Side chain changes in a minibinder for a GCN5 family acetyltransferase

The target was a GCN5 family acetyltransferase from Endozoicomonas: MTEKKTQITTIWYLVMTSPSELIKKPLPDKGFEVRECSEKLFEYNRFLYEFVGRHWEWTDKLSWSEQQWQDYSESENLRTWVLYKSGSPAGYFELQKKSDGVIELAYFGLAKPFIGQGLGGGFLSNAIEEAWSWGASKVQVNTCSLDHPGALANYQARGFQIERTEECA

The starting design was an 86-residue minibinder: QDLEAYGFSEEDAKTFRDLLGALADLAEDFEPEQFAQVMLENLQFFRDIISHEKFVEFIEENAEELKKNYGAEGVELVLEALRAQQ

Predicted structure:
Amino acid sequence: MTEKKTQITTIWYLVMTSPSELIKKPLPDKGFEVRECSEKLFEYNRFLYEFVGRHWEWTDKLSWSEQQWQDYSESENLRTWVLYKSGSPAGYFELQKKSDGVIELAYFGLAKPFIGQGLGGGFLSNAIEEAWSWGASKVQVNTCSLDHPGALANYQARGFQIERTEECA
Amino acid sequence: QDLEAYGFSEEDAKTFRDLLGALADLAEDFEPEQFAQVMLENLQFFRDIISHEKFVEFIEENAEELKKNYGAEGVELVLEALRAQQ
Repeated sequence: MTEKKTQITTIWYLVMTSPSELIKKPLPDKGFEVRECSEKLFEYNRFLYEFVGRHWEWTDKLSWSEQQWQDYSESENLRTWVLYKSGSPAGYFELQKKSDGVIELAYFGLAKPFIGQGLGGGFLSNAIEEAWSWGASKVQVNTCSLDHPGALANYQARGFQIERTEECA
Repeated sequence: QDLEAYGFSEEDAKTFRDLLGALADLAEDFEPEQFAQVMLENLQFFRDIISHEKFVEFIEENAEELKKNYGAEGVELVLEALRAQQ
């Protein structure tokens, strides 16, 4: 058996420590709306994870039971927003409140049909604003080399800074 | 341009090209010094897999096109930083 090549996965740990560090970008005026899922419905979070995550190979929750999904999605420390295009879901993000006032952007992504339309910066700007409005002392996000090739740069363009880097095999 | 001549596998060349495109789309969001740092950070993986020398050769041989896509000052700062790492 021949190993085709060694995969090196890089994980970037990114932080924003002040609301003034946000470099905001607007969403286009083309029927896009960002709305919070104020009613806790774990089935919708599972759908969004699978719908968006399919393209990005999100796998960490694929084997979760319904009880695990319910416990995660219906926690008071998790809030979910969806980007809608004229009523259809185009992407979503989850904010997770940590114990020390840190708010993590736990998931953030666009569904495949909406990638490449200039939406990433504006949608990310909304997520960061919601984190600060929720009372964050610090906003954090992690991304890896297996995500969209421009993900790290997109976070940096909005004002995130690399706090540390890890390499994993 | 033939990225495989610099030592990229076909798969890595595709990913590298996609990343260069994404950086070009974001270049206007950064000041030139900031962009140079961001470019080097985002391209670190590829600098490691082909060698520092081949990566510098790529940037130098494609400098005119890169300056058109990213801005001349930013690309010059990238080259300056790469040469200082020898």

The site centered on a target helix carrying L152, A153, N154, Q156, A157 and R158, with P149 and G150 in the loop just before it. Around it lay the target's strand residues T10, W12, I162 and E167 and its loop residues I8, K25 and S145. The binder faced this surface with its first two helices and the loop between them. All structures and outcomes here came from computer prediction, and none was measured at the bench. Each mutant was made from, and compared with, the best design so far, called the parent sequence.

The first mutant combined S9N, D12N and D29A, and predicted affinity decreased. Binder positions 9, in a loop, and 12, in helix 1, had no steady contact with the target before or after. D29, farther along helix 1, had formed salt bridges with the target's K25 and R158, whereas alanine only grazed target A157. Losing a negative charge beside two positive ones was the likeliest cause, although the replacements were not tested separately.

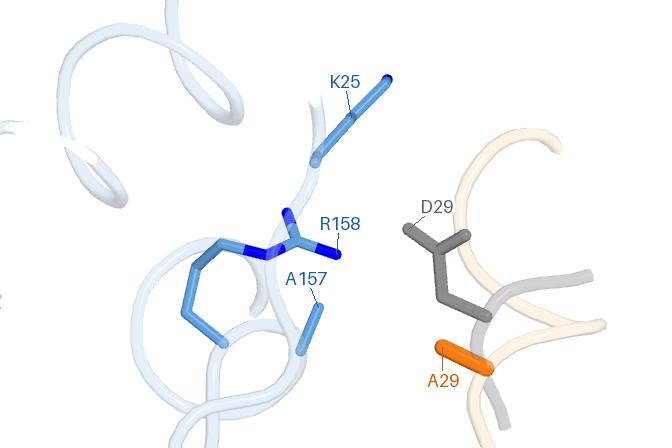
The binder's D29A replacement, with the old side chain in gray, the new one in orange, and target residues K25, A157 and R158 in blue. Each close-up shows one of several predicted models, with close polar atoms joined by dashes; the text goes by what most predictions agree on, which may be fewer bonds.

T15K, in helix 1, left predicted affinity about the same. The threonine had no lasting partner, while the longer lysine reached the target's P149. Proline offers a lysine no opposite charge, which may be why the added contact counted for little. The replacement was not kept.

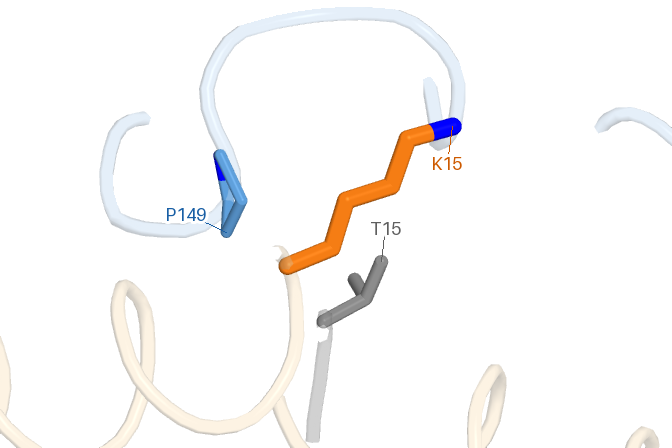
T15K on the binder, beside target P149.

L19T, also in helix 1, made no clear difference to the calculation. Leucine had rested against target P149, and the smaller threonine only brushed P149 and G150. This suggested that the leucine's packing contributed little. The starting design remained the parent sequence.

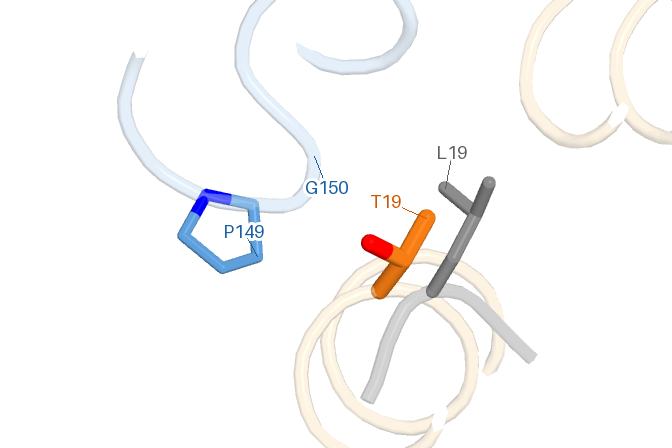
L19T on the binder, with target P149 and G150.

A mutant with E11W, L19M and L26S, all in helix 1, was expected to be a far weaker binder. In the parent sequence, E11 made a salt bridge with target K5, L19 met target P149, and L26 lay against target A153 and N154. The mutant could not be placed reliably on the target, so its contacts were unknown. A small polar serine would plausibly cover the target helix less well than leucine, but the other replacements could have shared the blame.

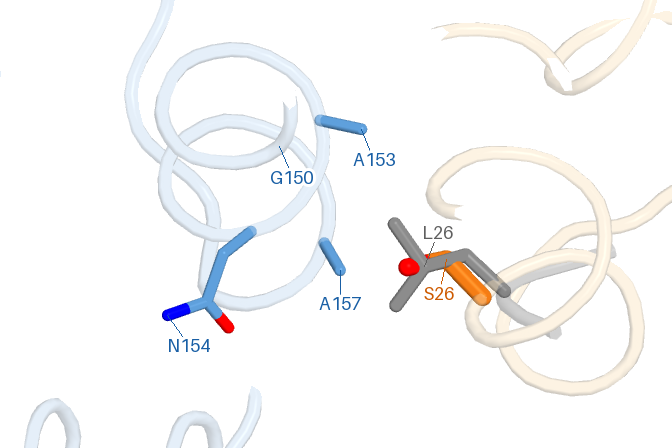
L26S on the binder, with target G150, A153, N154 and A157.

The combination of D18N, L19A and F45N was disfavored by the calculation. In binder helix 1, N18 kept the aspartate's contact with target P149, while A19 hardly reached that proline. In helix 2, F45 had only skimmed target I8, and asparagine in its place made hydrogen bonds to target T10 and S145. New hydrogen bonds need not be a net gain, because polar groups give up bonds to water to form them. That cost, the reduced packing at position 19, or both might explain the result.

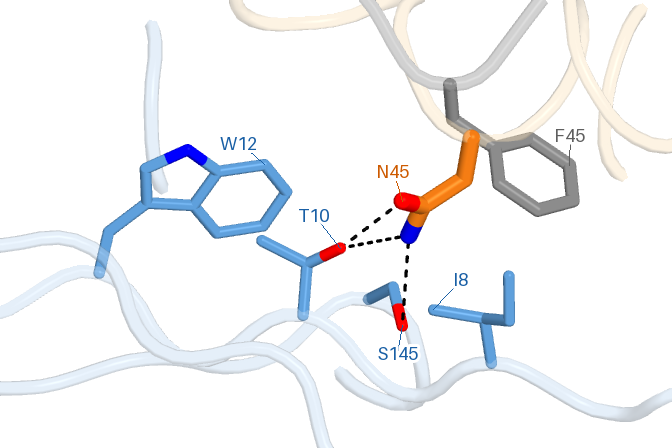
F45N on the binder, with target I8, T10, W12 and S145.

Together, S9D, F30Y and E41Q were predicted to destabilize the complex severely. Binder S9 had no regular contact, but F30, in the loop after helix 1, had packed against target Q156 and A157. E41, in helix 2, had hydrogen bonded to Q156 and leaned on target I162. No trustworthy arrangement emerged for the mutant. Adding a hydroxyl and turning an acid into an amide look like mild changes, so the region around Q156 may be exacting, though no single replacement could be held responsible.

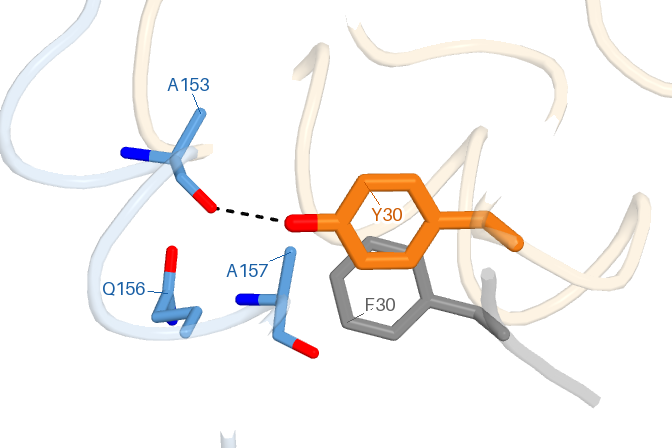
F30Y on the binder, with target A153, Q156 and A157.

Predicted affinity fell sharply with S9E, L26T and D29Q. The binder's position became uncertain, leaving only the old contacts to reason from. S9 had no steady ones, but threonine offers less hydrophobic surface than L26 had presented to target A153 and N154, and glutamine lacks the charge that paired D29 with target K25 and R158. Positions 26 and 29 had now each appeared in two disfavored mutants, always alongside other changes.

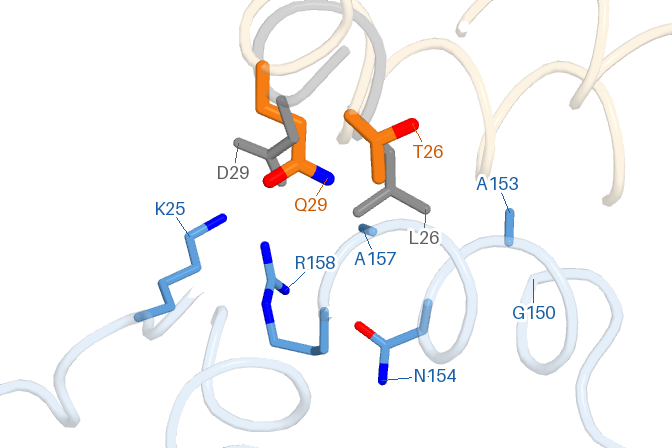
D29Q and L26T, with the mutant laid onto the parent sequence's pose, near target K25, A153, N154 and R158.

F45P, in helix 2, increased predicted affinity. Where phenylalanine had made only glancing contact with target I8, proline packed against target W12 and S145. Proline is often costly in a helix because it lacks a backbone amide hydrogen, but its compact ring also sits well against aromatic side chains such as tryptophan. Here the fit apparently outweighed any strain. This mutant became the parent sequence.

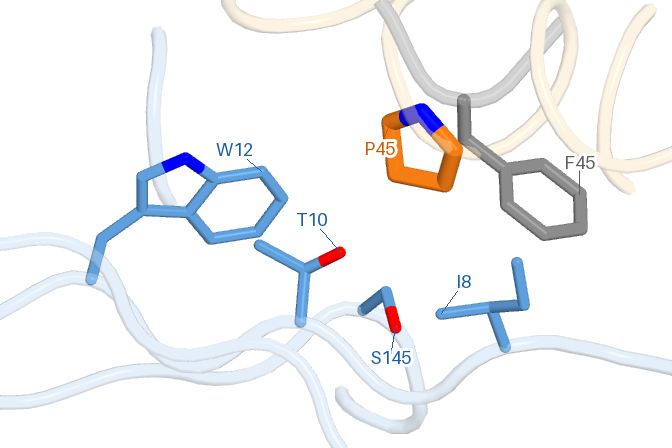
F45P on the binder, with target I8, T10, W12 and S145.

The calculation was essentially indifferent to K54N. This position lay in binder helix 3, and neither lysine nor asparagine engaged the target consistently, which fitted the neutral outcome. The parent sequence kept K54.

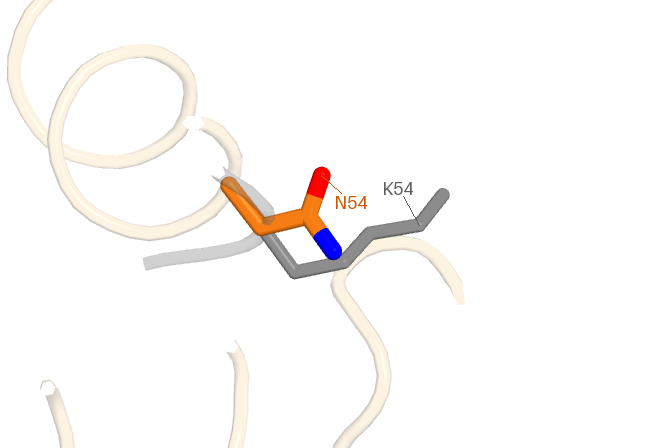
K54N on the binder, with no target residue close enough to be drawn.

N42S, in helix 2, was computed to be highly unfavorable. The asparagine had packed against target L152 and A153 and made hydrogen bonds to Q156 and the backbone of A153. With serine, the model found no dependable way to seat the binder. Serine can also form hydrogen bonds, but it is shorter and probably could not span the partners that the amide joined. As the only change in this mutant, it gave direct evidence that the predicted interface depended on N42.

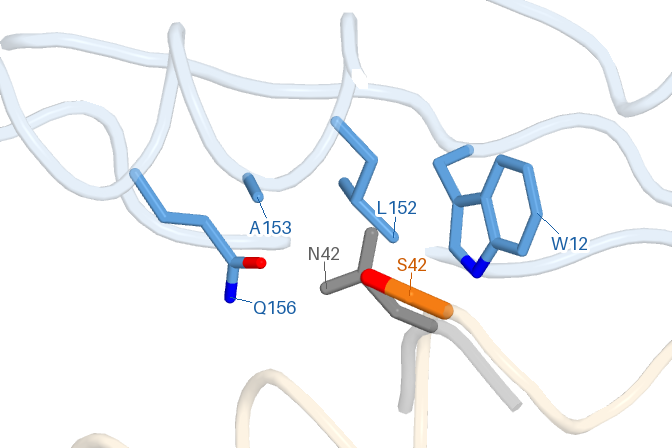
N42S on the binder, with target W12, L152, A153 and Q156.

The mutant carrying E11K, L23Y and E41K was strongly disfavored by the calculation. Binder position 11 traded its salt bridge with target K5 for packing against target Q7, and K41 held neither of the glutamate's contacts with target Q156 and I162. In helix 1, where L23 had scarcely met target A153, tyrosine pressed against it and hydrogen bonded to Q156. The binder also shifted, bringing its A22 onto target P149, while N42 lost its packing with L152 and A153 and its bond to the A153 backbone. The new contacts seemed a poor exchange for those lost at positions 41 and 42.

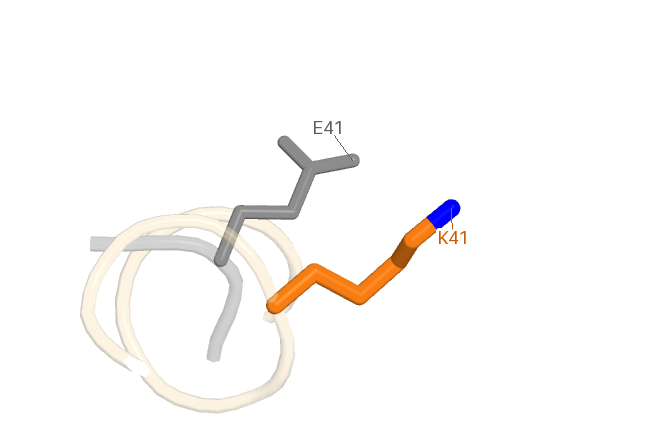
E41K, with the old binder laid onto the new pose and no target residue close enough to be drawn.

E41W alone was expected to give a weaker binder. Tryptophan made broad contact with target W12, I162 and T165, and the binder's V38 gained contact with target A153, but the glutamate's hydrogen bond to target Q156 was gone. Position 41 appeared to benefit more from an acidic hydrogen bond acceptor than from extra hydrophobic surface.

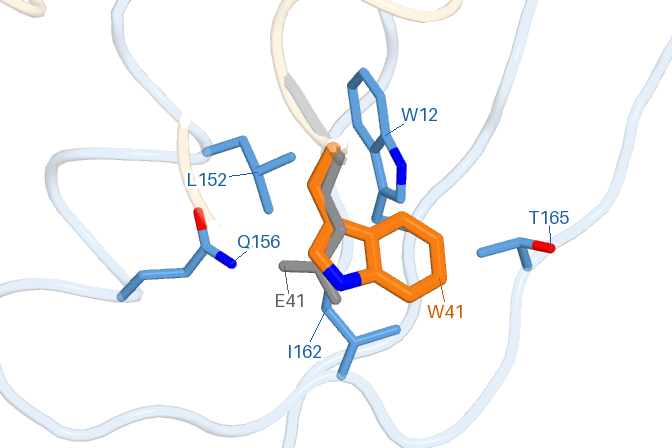
E41W on the binder, with target W12, L152, Q156, I162 and T165.

With P45A, predicted affinity decreased. Proline had been seated against target W12 and S145, whereas alanine made only faint contact with those residues and T10. Alanine is much the better helix former, so the result suggested that proline's advantage came from its ring or the backbone shape it imposed, and went beyond simply being smaller than phenylalanine.

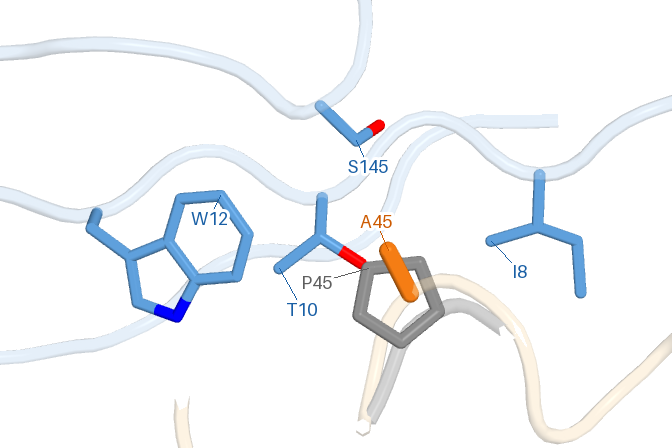
P45A on the binder, with target I8, T10, W12 and S145.

T15L, P45L and D48V were jointly predicted to destabilize the complex. Binder position 15 just brushed target P149 with either side chain. In helix 2, L45 and V48 both settled against target I8, and valine removed an acid that had sat close to the target's negatively charged E167. However, the proline's packing with W12 and S145 disappeared. In light of P45A, that loss probably outweighed any relief of charge repulsion.

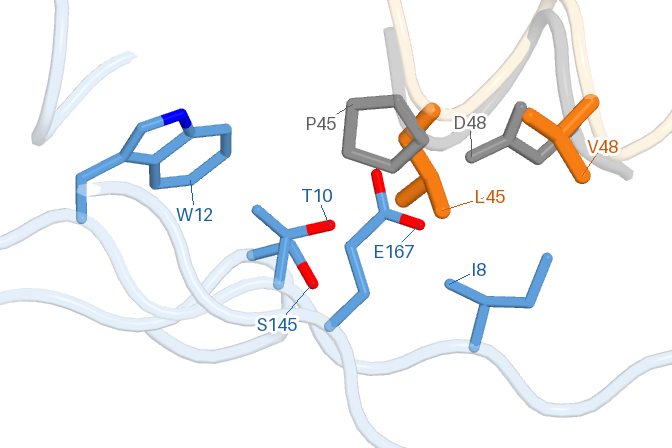
P45L and D48V on the binder, with target I8, T10, W12, S145 and E167.

V38A, E41D and D48H, all in helix 2, were favored by the calculation. Alanine retained only a trace of the valine's contact with target Q156, while aspartate, though shorter than glutamate, preserved the hydrogen bond to Q156 and the packing against target I162. Histidine replaced the like-charge pairing at target E167 with a hydrogen bond and packed against both E167 and I8. That was the most plausible source of the gain, although D48H was never tested alone. All three replacements entered the parent sequence.

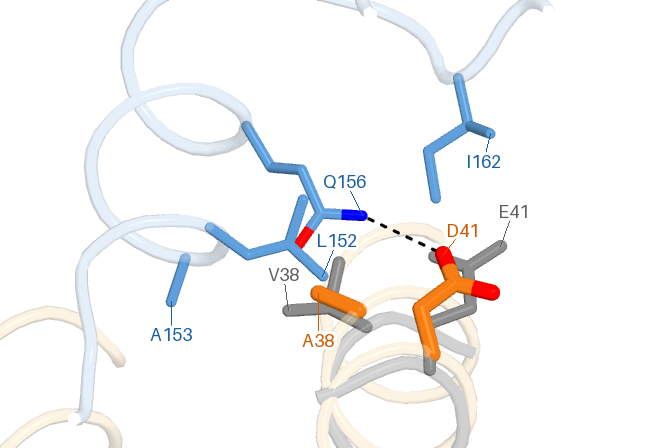
E41D and V38A on the binder, with target L152, A153, Q156 and I162.

After D25E, in helix 1, predicted affinity was roughly unchanged. The replacement kept the charge and added a methylene group, and neither side chain found a steady partner on the target. It was not carried forward.

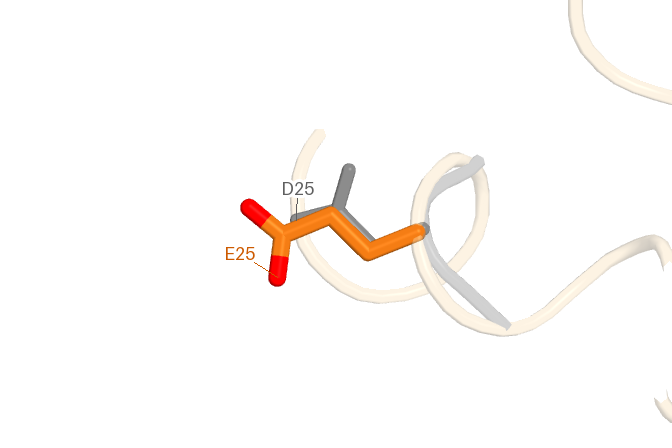
D25E on the binder, with no target residue near enough to be drawn.

The best design overall carried V38A, E41D, F45P and D48H. Its interface was modelled with confidence, and it was expected to be a far stronger binder than the starting design.

Its sequence was: QDLEAYGFSEEDAKTFRDLLGALADLAEDFEPEQFAQAMLDNLQPFRHIISHEKFVEFIEENAEELKKNYGAEGVELVLEALRAQQ

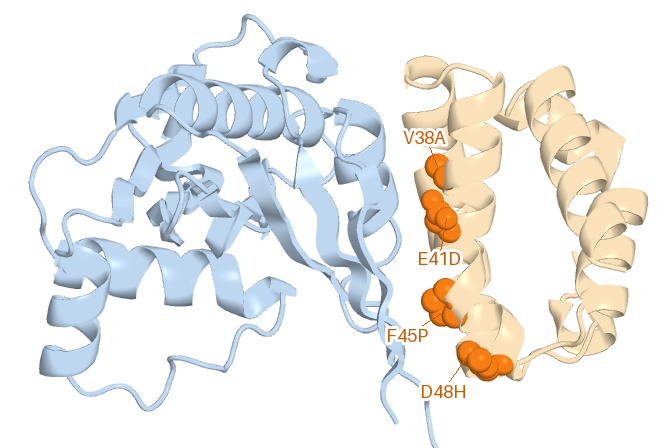
The whole final complex, with the target in pale blue, the binder in pale orange, and the side chains that differ from the start as orange spheres.

Against this target, the predictions favored a binder whose helix 2 offered well-matched polar groups and compact packing. The clearest evidence, from single replacements, was for asparagine at 42 against target L152, A153 and Q156, proline at 45 against target W12 and S145, and an acid at 41, where both glutamate and aspartate bonded to Q156. Near target E167, the best design had hydrogen bonding partners, H48 and Q44, and no longer had an acid at 48.

Along helix 1 and the following loop, the favored design kept hydrophobic L26 and F30 on the target helix, acidic D29 beside target K25 and R158, and D18 against target P149. Support for these was less direct, because they were changed only in combinations. The single replacements at binder positions 15, 19, 25 and 54 mattered little.

The predictions argued against shortening N42 to serine, exchanging P45 for alanine or phenylalanine, and putting tryptophan at 41. They also disfavored every combination that removed the negative charge at 29 or 41 or put a small polar residue at 26. Several disfavored mutants gained contacts, so added packing or hydrogen bonding appeared to be no substitute for keeping these interactions intact.